Reshaping a nanobody against an HPt domain

The starting design was a 126-residue nanobody resting against a largely helical face of an HPt domain-containing protein from Candidatus Marinimicrobia. Every structure and binding outcome here was computed, with no affinity measurements behind it.

Target sequence: MTEDYLNDPEFIIIRREYLDDLRAKAPENLASAQAGNFEPVRTFGHNLKGNGTSFGFQRISELGADIEKAAIEGAQDILLDRLPKLIEFLGEVTL

Starting nanobody, numbered sequentially along the chain: QVQLVESGGGPVEAGGSLRLSCAASGRNISRYAIAWFRQAPGKEREFLSVLIVIAGWPSIADSVKGRFTMSRDPAKITVYLQMNGLKPEDTAVYYCAAIDLSKYGGFDDADGYDDWGQGTQVTVSS

Computed backbone of the complex, before any changes:
Amino acid sequence: MTEDYLNDPEFIIIRREYLDDLRAKAPENLASAQAGNFEPVRTFGHNLKGNGTSFGFQRISELGADIEKAAIEGAQDILLDRLPKLIEFLGEVTL
Amino acid sequence: QVQLVESGGGPVEAGGSLRLSCAASGRNISRYAIAWFRQAPGKEREFLSVLIVIAGWPSIADSVKGRFTMSRDPAKITVYLQMNGLKPEDTAVYYCAAIDLSKYGGFDDADGYDDWGQGTQVTVSS
């Protein structure tokens, strides 16, 4: 039932655009985390947490929550673990 | 630019029900999400639910899950908030708001929404 709406042809286009946007932004956020610049990473994580599930990607929301929390706490080691996991997930998902 | 008009608020006794309506119009409305928020006196706006217009599947905040449901009229862009088991703590101004999906902001973040209705008052008496 829940997956039928995810396959609507117009929504698939929107979901692909969402993934393409994240594929562009995730490496930039990894670089920011590597440089110790956590404020844009916090915002990125917040947005992923709040929208991933709605676009049909619960894993993105889960990673977003971890990223936001780590950025707030200044936990660079966690960011350098989670952001590559996001990049990997984005490379594996196909629509 | 989405125009939003809420209706259906008013006084209700504790334990009662209300259904709020949000009439939405605008170009490319299918590329928007529509959300319900509420704001009690002296409080910040609280996220309640969101529905991506094209998808029709709502997400509901944990604080009201089980009591509130969100839906859409498939024939026109009207979204509803069905509120059951109302409590005095639900007293607030209820707003619908719209966000362009290409913004990629968090749907629970009121600051991300560009278009807001005027609000409708819900007052729950004990």

In the binder's CDR1, R31 lay against target I14 and formed a salt bridge with target E17. In CDR2, I52, I54 and A55 gathered around target F11, while W57 met target T2 and Y5. In CDR3, L101, Y104 and F107 all touched target F55, and the loop's backbone hydrogen-bonded to target N47, G50 and N51. Each candidate was built on the best design so far, the baseline, and compared with it.

In the model, I52->Y appeared to leave the binder far worse at binding. Isoleucine had touched target F11 and S54, whereas tyrosine kept only S54. Binder A55 also lost target F11, L101 lost target I14, and F107 lost its backbone bond to target G50, suggesting that the larger ring disturbed its surroundings.

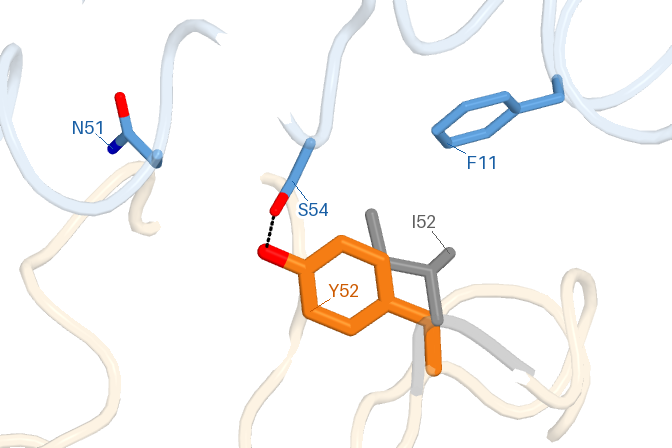
I52->Y beside target F11, N51 and S54, with the old side chain gray, the new one orange and target residues blue. Each close-up shows one of several predicted models, with close polar atoms joined by dashes; the text counts only contacts that most of the models share.

Bearing Y104->W, the binder was predicted to bind about as strongly as before. Tryptophan kept tyrosine's contacts with target Y18, D21 and F55 and the backbone bond to N51, and also reached I14 and E17. The wider coverage brought no clear gain, so the baseline stood.

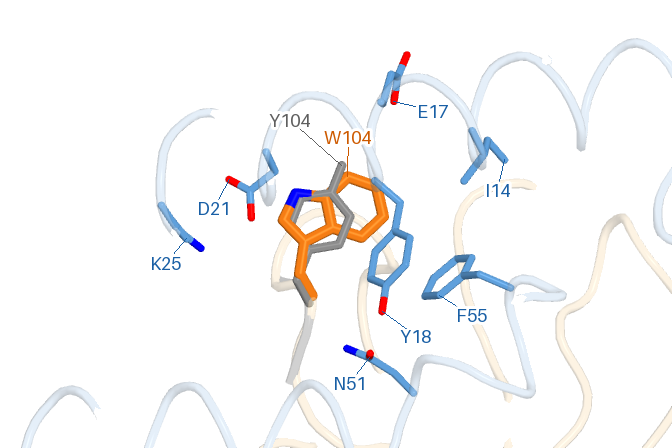
Y104->W among target I14, E17, Y18, D21 and F55.

Relative to the baseline, R31->K, V50->I, I54->R and F107->M together greatly weakened the predicted association. The original residues had supplied the salt bridge to target E17 and contacts including target F11 and F55, though V50 only grazed target S54. The candidate could not be placed reliably, and no single replacement can be blamed.

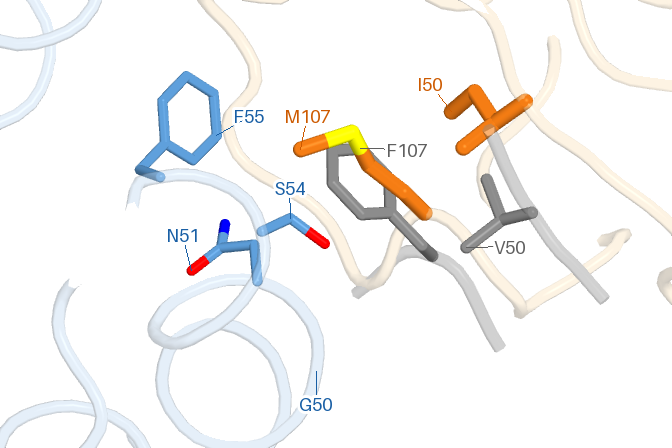
F107->M and V50->I near target G50, N51, S54 and F55.

S30->R appeared beneficial to modelled binding. Serine in CDR1 had hardly reached target I14, but the long, positively charged arginine formed salt bridges with target D8 and E10. Pairing with this acidic patch probably outweighed the loss of binder F107's backbone bond to target G50. R30 joined the baseline.

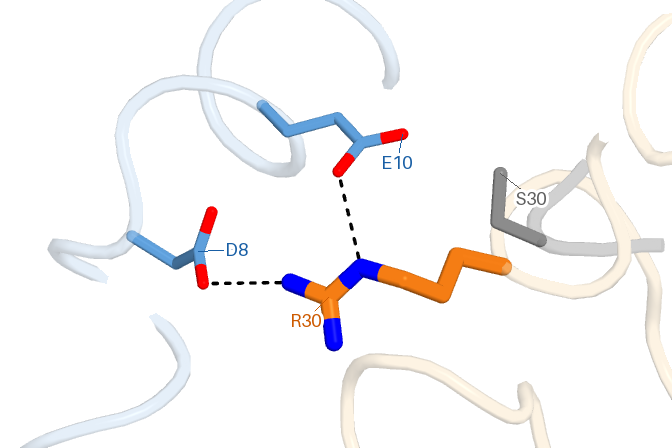
S30->R beside target D8 and E10.

Combining I52->V, A55->F, Y104->F and G105->V left the binder far worse at binding in the model. The shorter V52 kept target F11 but lost S54 and F55, both within isoleucine's reach in this baseline. The binder's new phenylalanine at 55 met target Y5 instead of F11. Positions 104 and 105 retained their backbone bonds to target N51, so looser CDR2 packing is a plausible but unisolated cause.

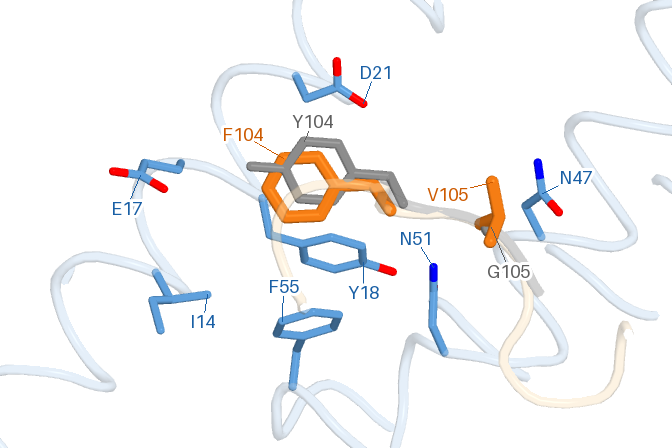
Y104->F and G105->V near target E17, Y18, D21, N51 and F55.

With A55->V alone, the binder was predicted to bind much less strongly. Alanine had sat against target F11, while valine touched target Y5 and D8 in a shifted pose. Binder R30 and I54 lost target D8, and I52 lost target F55. The branched side chain may have been too bulky for alanine's place.

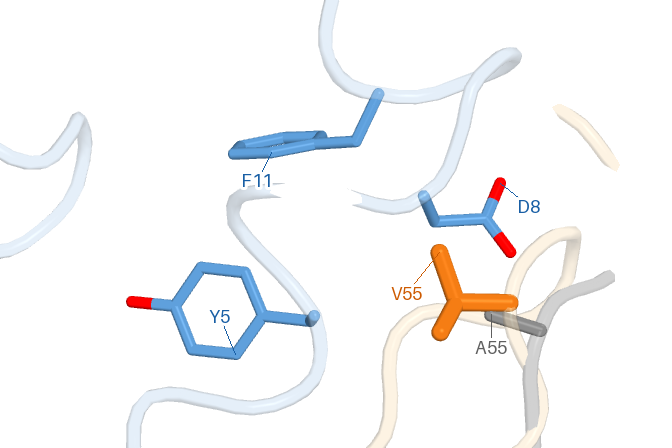
A55->V near target Y5, D8 and F11, with the old binder laid onto the new pose.

L101->I did little to alter the computed association, and was not kept. Both isomers offered a similar hydrophobic surface to target I14 and F55. Elsewhere, binder F107 regained its backbone bond to target G50, while contacts with target D8 and binder D108's hydrogen bond to target H46 disappeared.

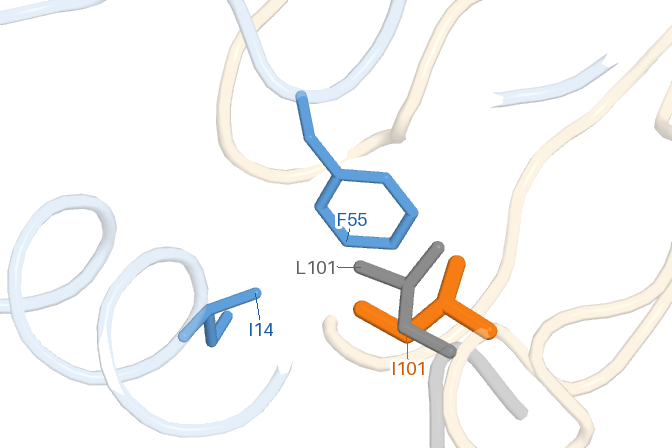
L101->I beside target I14 and F55.

I52->Y, now tried with R30 present, appeared detrimental to predicted binding. This time tyrosine preserved isoleucine's contacts with target F11, S54 and F55, and binder Y104 gained a hydrogen bond to target E17. However, binder A55, L101 and F107 lost target F11, F55 and N51, respectively. Again the ring seemed to fit at its neighbors' expense.

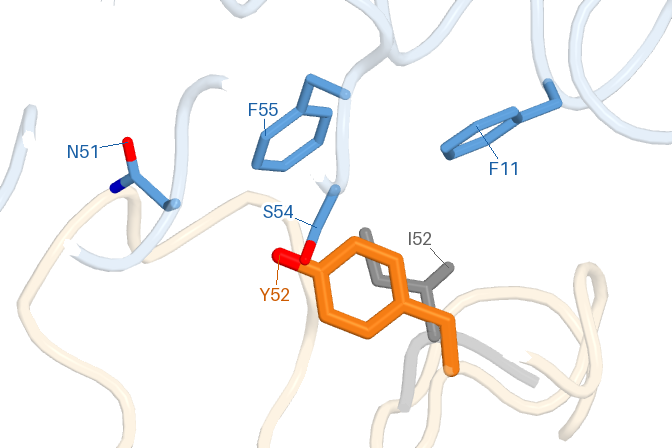
I52->Y among target F11, N51, S54 and F55.

In the model, I52->S, I54->V, L101->I and G105->E together left the binder far worse at binding. No dependable pose emerged. Serine would remove hydrophobic surface beside target F11 and F55, and glutamate would add negative charge where the backbone had bonded to target N51, but either explanation is conjecture.

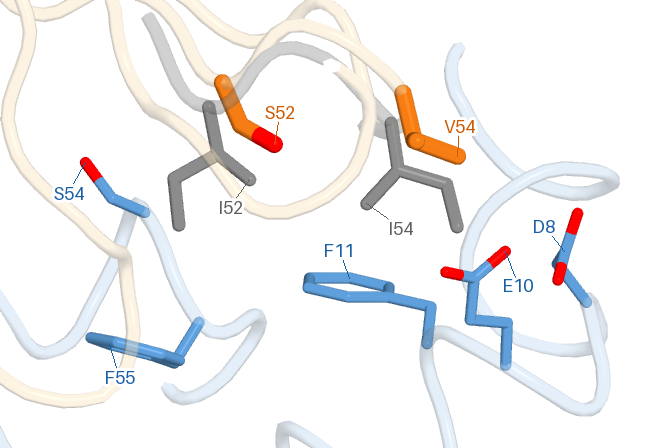
I54->V and I52->S near target D8, E10, F11, S54 and F55, with the candidate laid onto the earlier design's pose.

Carrying R31->F, I52->F, F107->M and D108->E, the binder was expected to bind much less strongly. Phenylalanine could not reproduce R31's salt bridge to target E17, and the other replacements altered side chains that had met target F11, F55 and H46. The pose was too uncertain to show what mattered most.

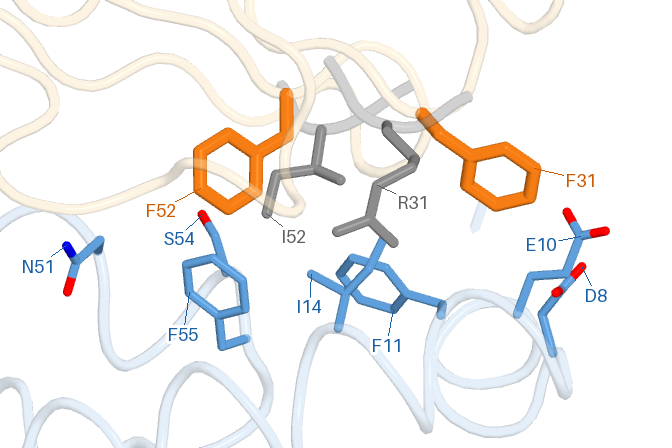
I52->F and R31->F near target E10, F11, I14, S54 and F55.

Relative to the baseline, G106->A strengthened the predicted association. Alanine kept glycine's backbone bond to target N47 and added contact with target H46 and G50. Binder F107 recovered its bond to target G50 and D109 hydrogen-bonded to target H46, although the contacts with target D8 and I52's contact with target F55 lapsed. The added methyl group may have filled a small gap or steadied CDR3. A106 was carried forward.

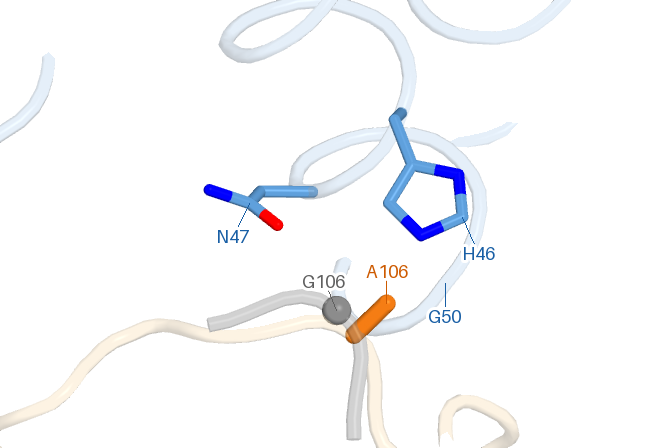
G106->A beside target H46, N47 and G50.

A55->S, Y104->W, G105->K and G112->D together appeared beneficial to computed binding, and all entered the baseline. Serine, still small, preserved alanine's contacts with target Y5 and F11. Tryptophan added target I14 and E17, lysine retained the backbone bond to target N51, and position 112 made no lasting contact before or after. Binder D108 took over from D109 in bonding to target H46, while F107 lost target G50 and S54. No replacement can claim the credit, particularly as Y104->W alone had earlier made little difference.

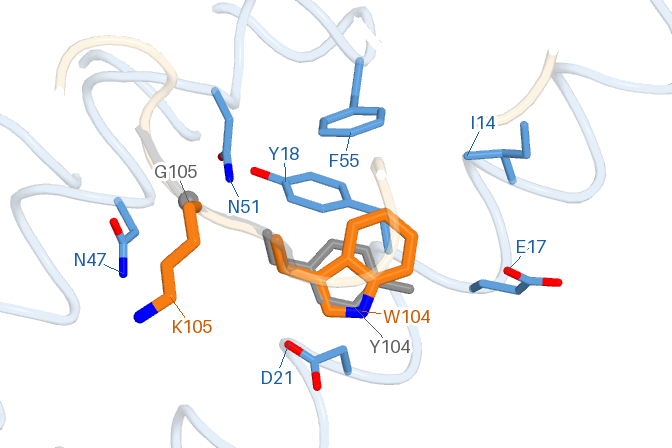
Y104->W and G105->K near target I14, E17, Y18, D21 and N51.

In the model, K105->L appeared to leave the binder worse at binding. Both residues made the same backbone bond to target N51, so the contacts did not explain the decline. Lysine's charge or greater compatibility with water may have mattered, and it stayed.

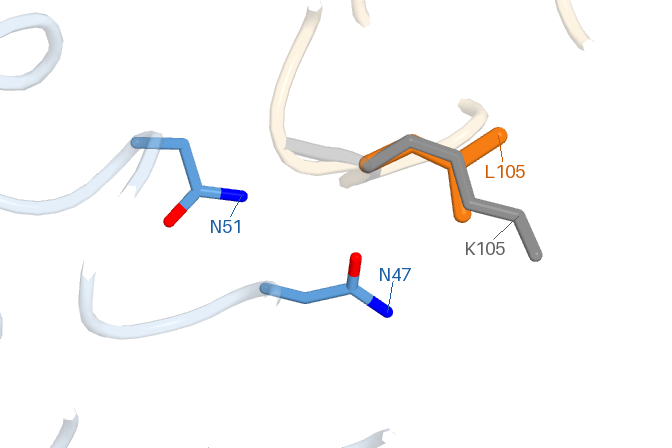
K105->L beside target N47 and N51.

Bearing W104->H, the binder was predicted to bind less strongly. Histidine kept target Y18, D21 and the backbone bond to N51, and added a hydrogen bond to D21, but no longer reached I14, E17 or F55. The new polar contact apparently could not repay the loss of a broad aromatic surface.

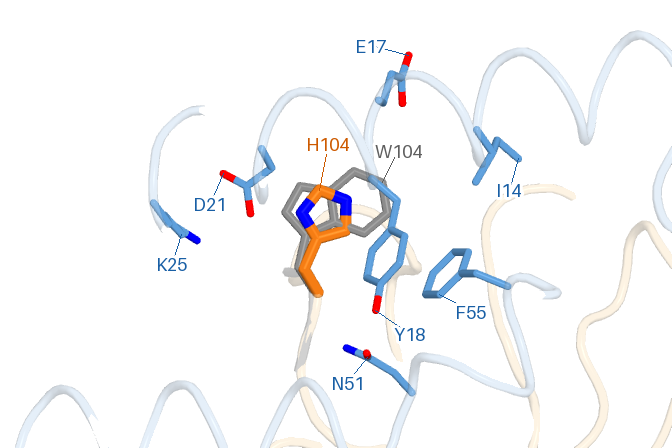
W104->H among target I14, E17, Y18, D21 and F55.

Compared with the baseline, L101->F weakened the modelled association. Phenylalanine touched target I14 and F55 as leucine had, but binder R31 and W104 both lost target I14, and I54 lost target D8. Although binder F107 regained target G50 and S54, the larger ring may have crowded a shared hydrophobic patch.

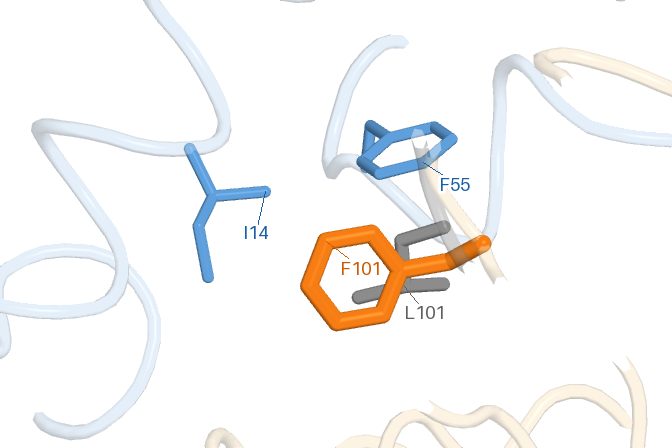
L101->F beside target I14 and F55.

W57->H appeared largely inconsequential for predicted binding. Either ring rested against target Y5, suggesting that this CDR2 position did not need tryptophan's full size. The baseline kept W57.

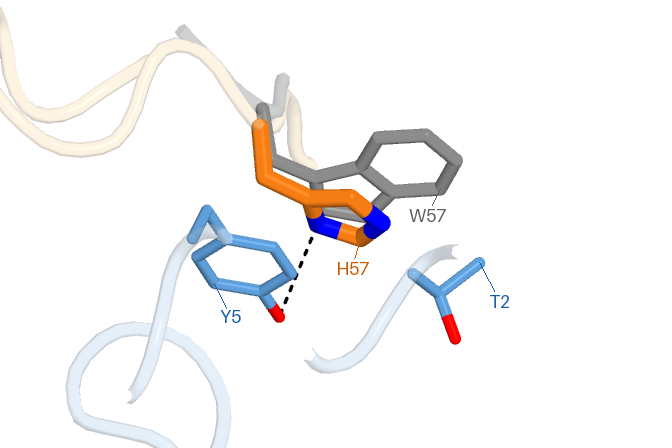
W57->H near target T2 and Y5.

In the model, I54->V left the binder about as good at binding as before, and was not adopted. The shorter valine lost target D8 but held E10 and F11, while binder R30 added packing against target E10. A smaller branched hydrophobic residue seemed sufficient here.

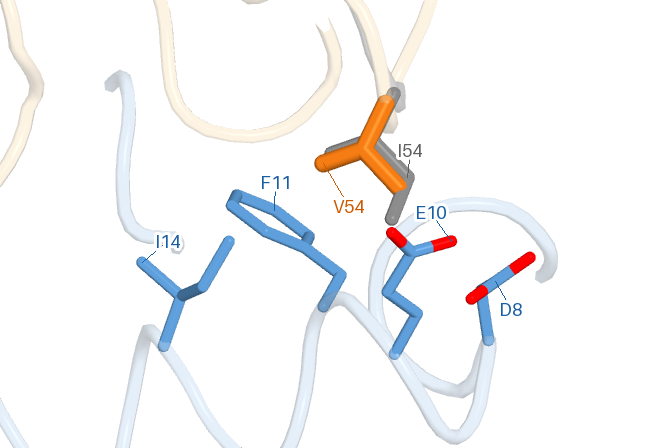
I54->V near target D8, E10, F11 and I14.

The best design overall carried S30->R, A55->S, Y104->W, G105->K, G106->A and G112->D. It was predicted to bind far better than the start, with a confidently modelled interface.

Final sequence: QVQLVESGGGPVEAGGSLRLSCAASGRNIRRYAIAWFRQAPGKEREFLSVLIVISGWPSIADSVKGRFTMSRDPAKITVYLQMNGLKPEDTAVYYCAAIDLSKWKAFDDADDYDDWGQGTQVTVSS

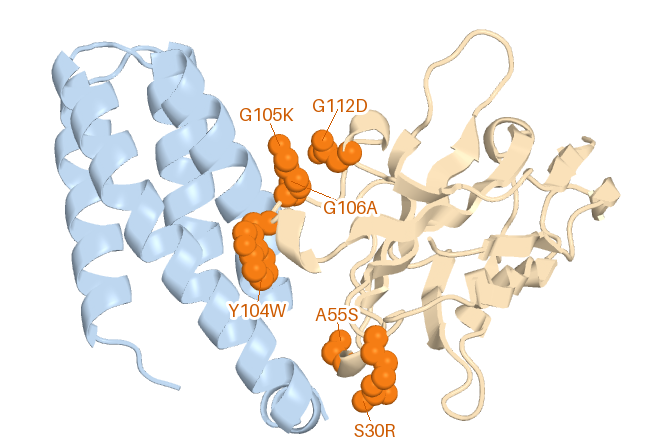
The whole final complex, with the target pale blue, the binder pale orange and side chains that differ from the start as orange spheres.

Against this target, the predictions favor a closely fitted hydrophobic center with positive charge beside it. Binder arginines at 30 and 31 pair with target E10 and E17. Around target F11, I14 and F55, the favored binder residues are isoleucine at 52, isoleucine or valine at 54, a small alanine or serine at 55, and leucine or isoleucine at 101. Binder position 57 accepts tryptophan or histidine against target Y5.

Further along CDR3, the predictions favor tyrosine or tryptophan at 104, lysine over leucine at 105 and alanine over glycine at 106, with backbone bonds to target N51 and N47 intact. Binder F107 and D108 meet target N51 and H46, though, like R31, they were only replaced in combinations. The choices to avoid are tyrosine at 52, valine at 55, phenylalanine at 101 and histidine at 104, each of which lowered predicted binding on its own.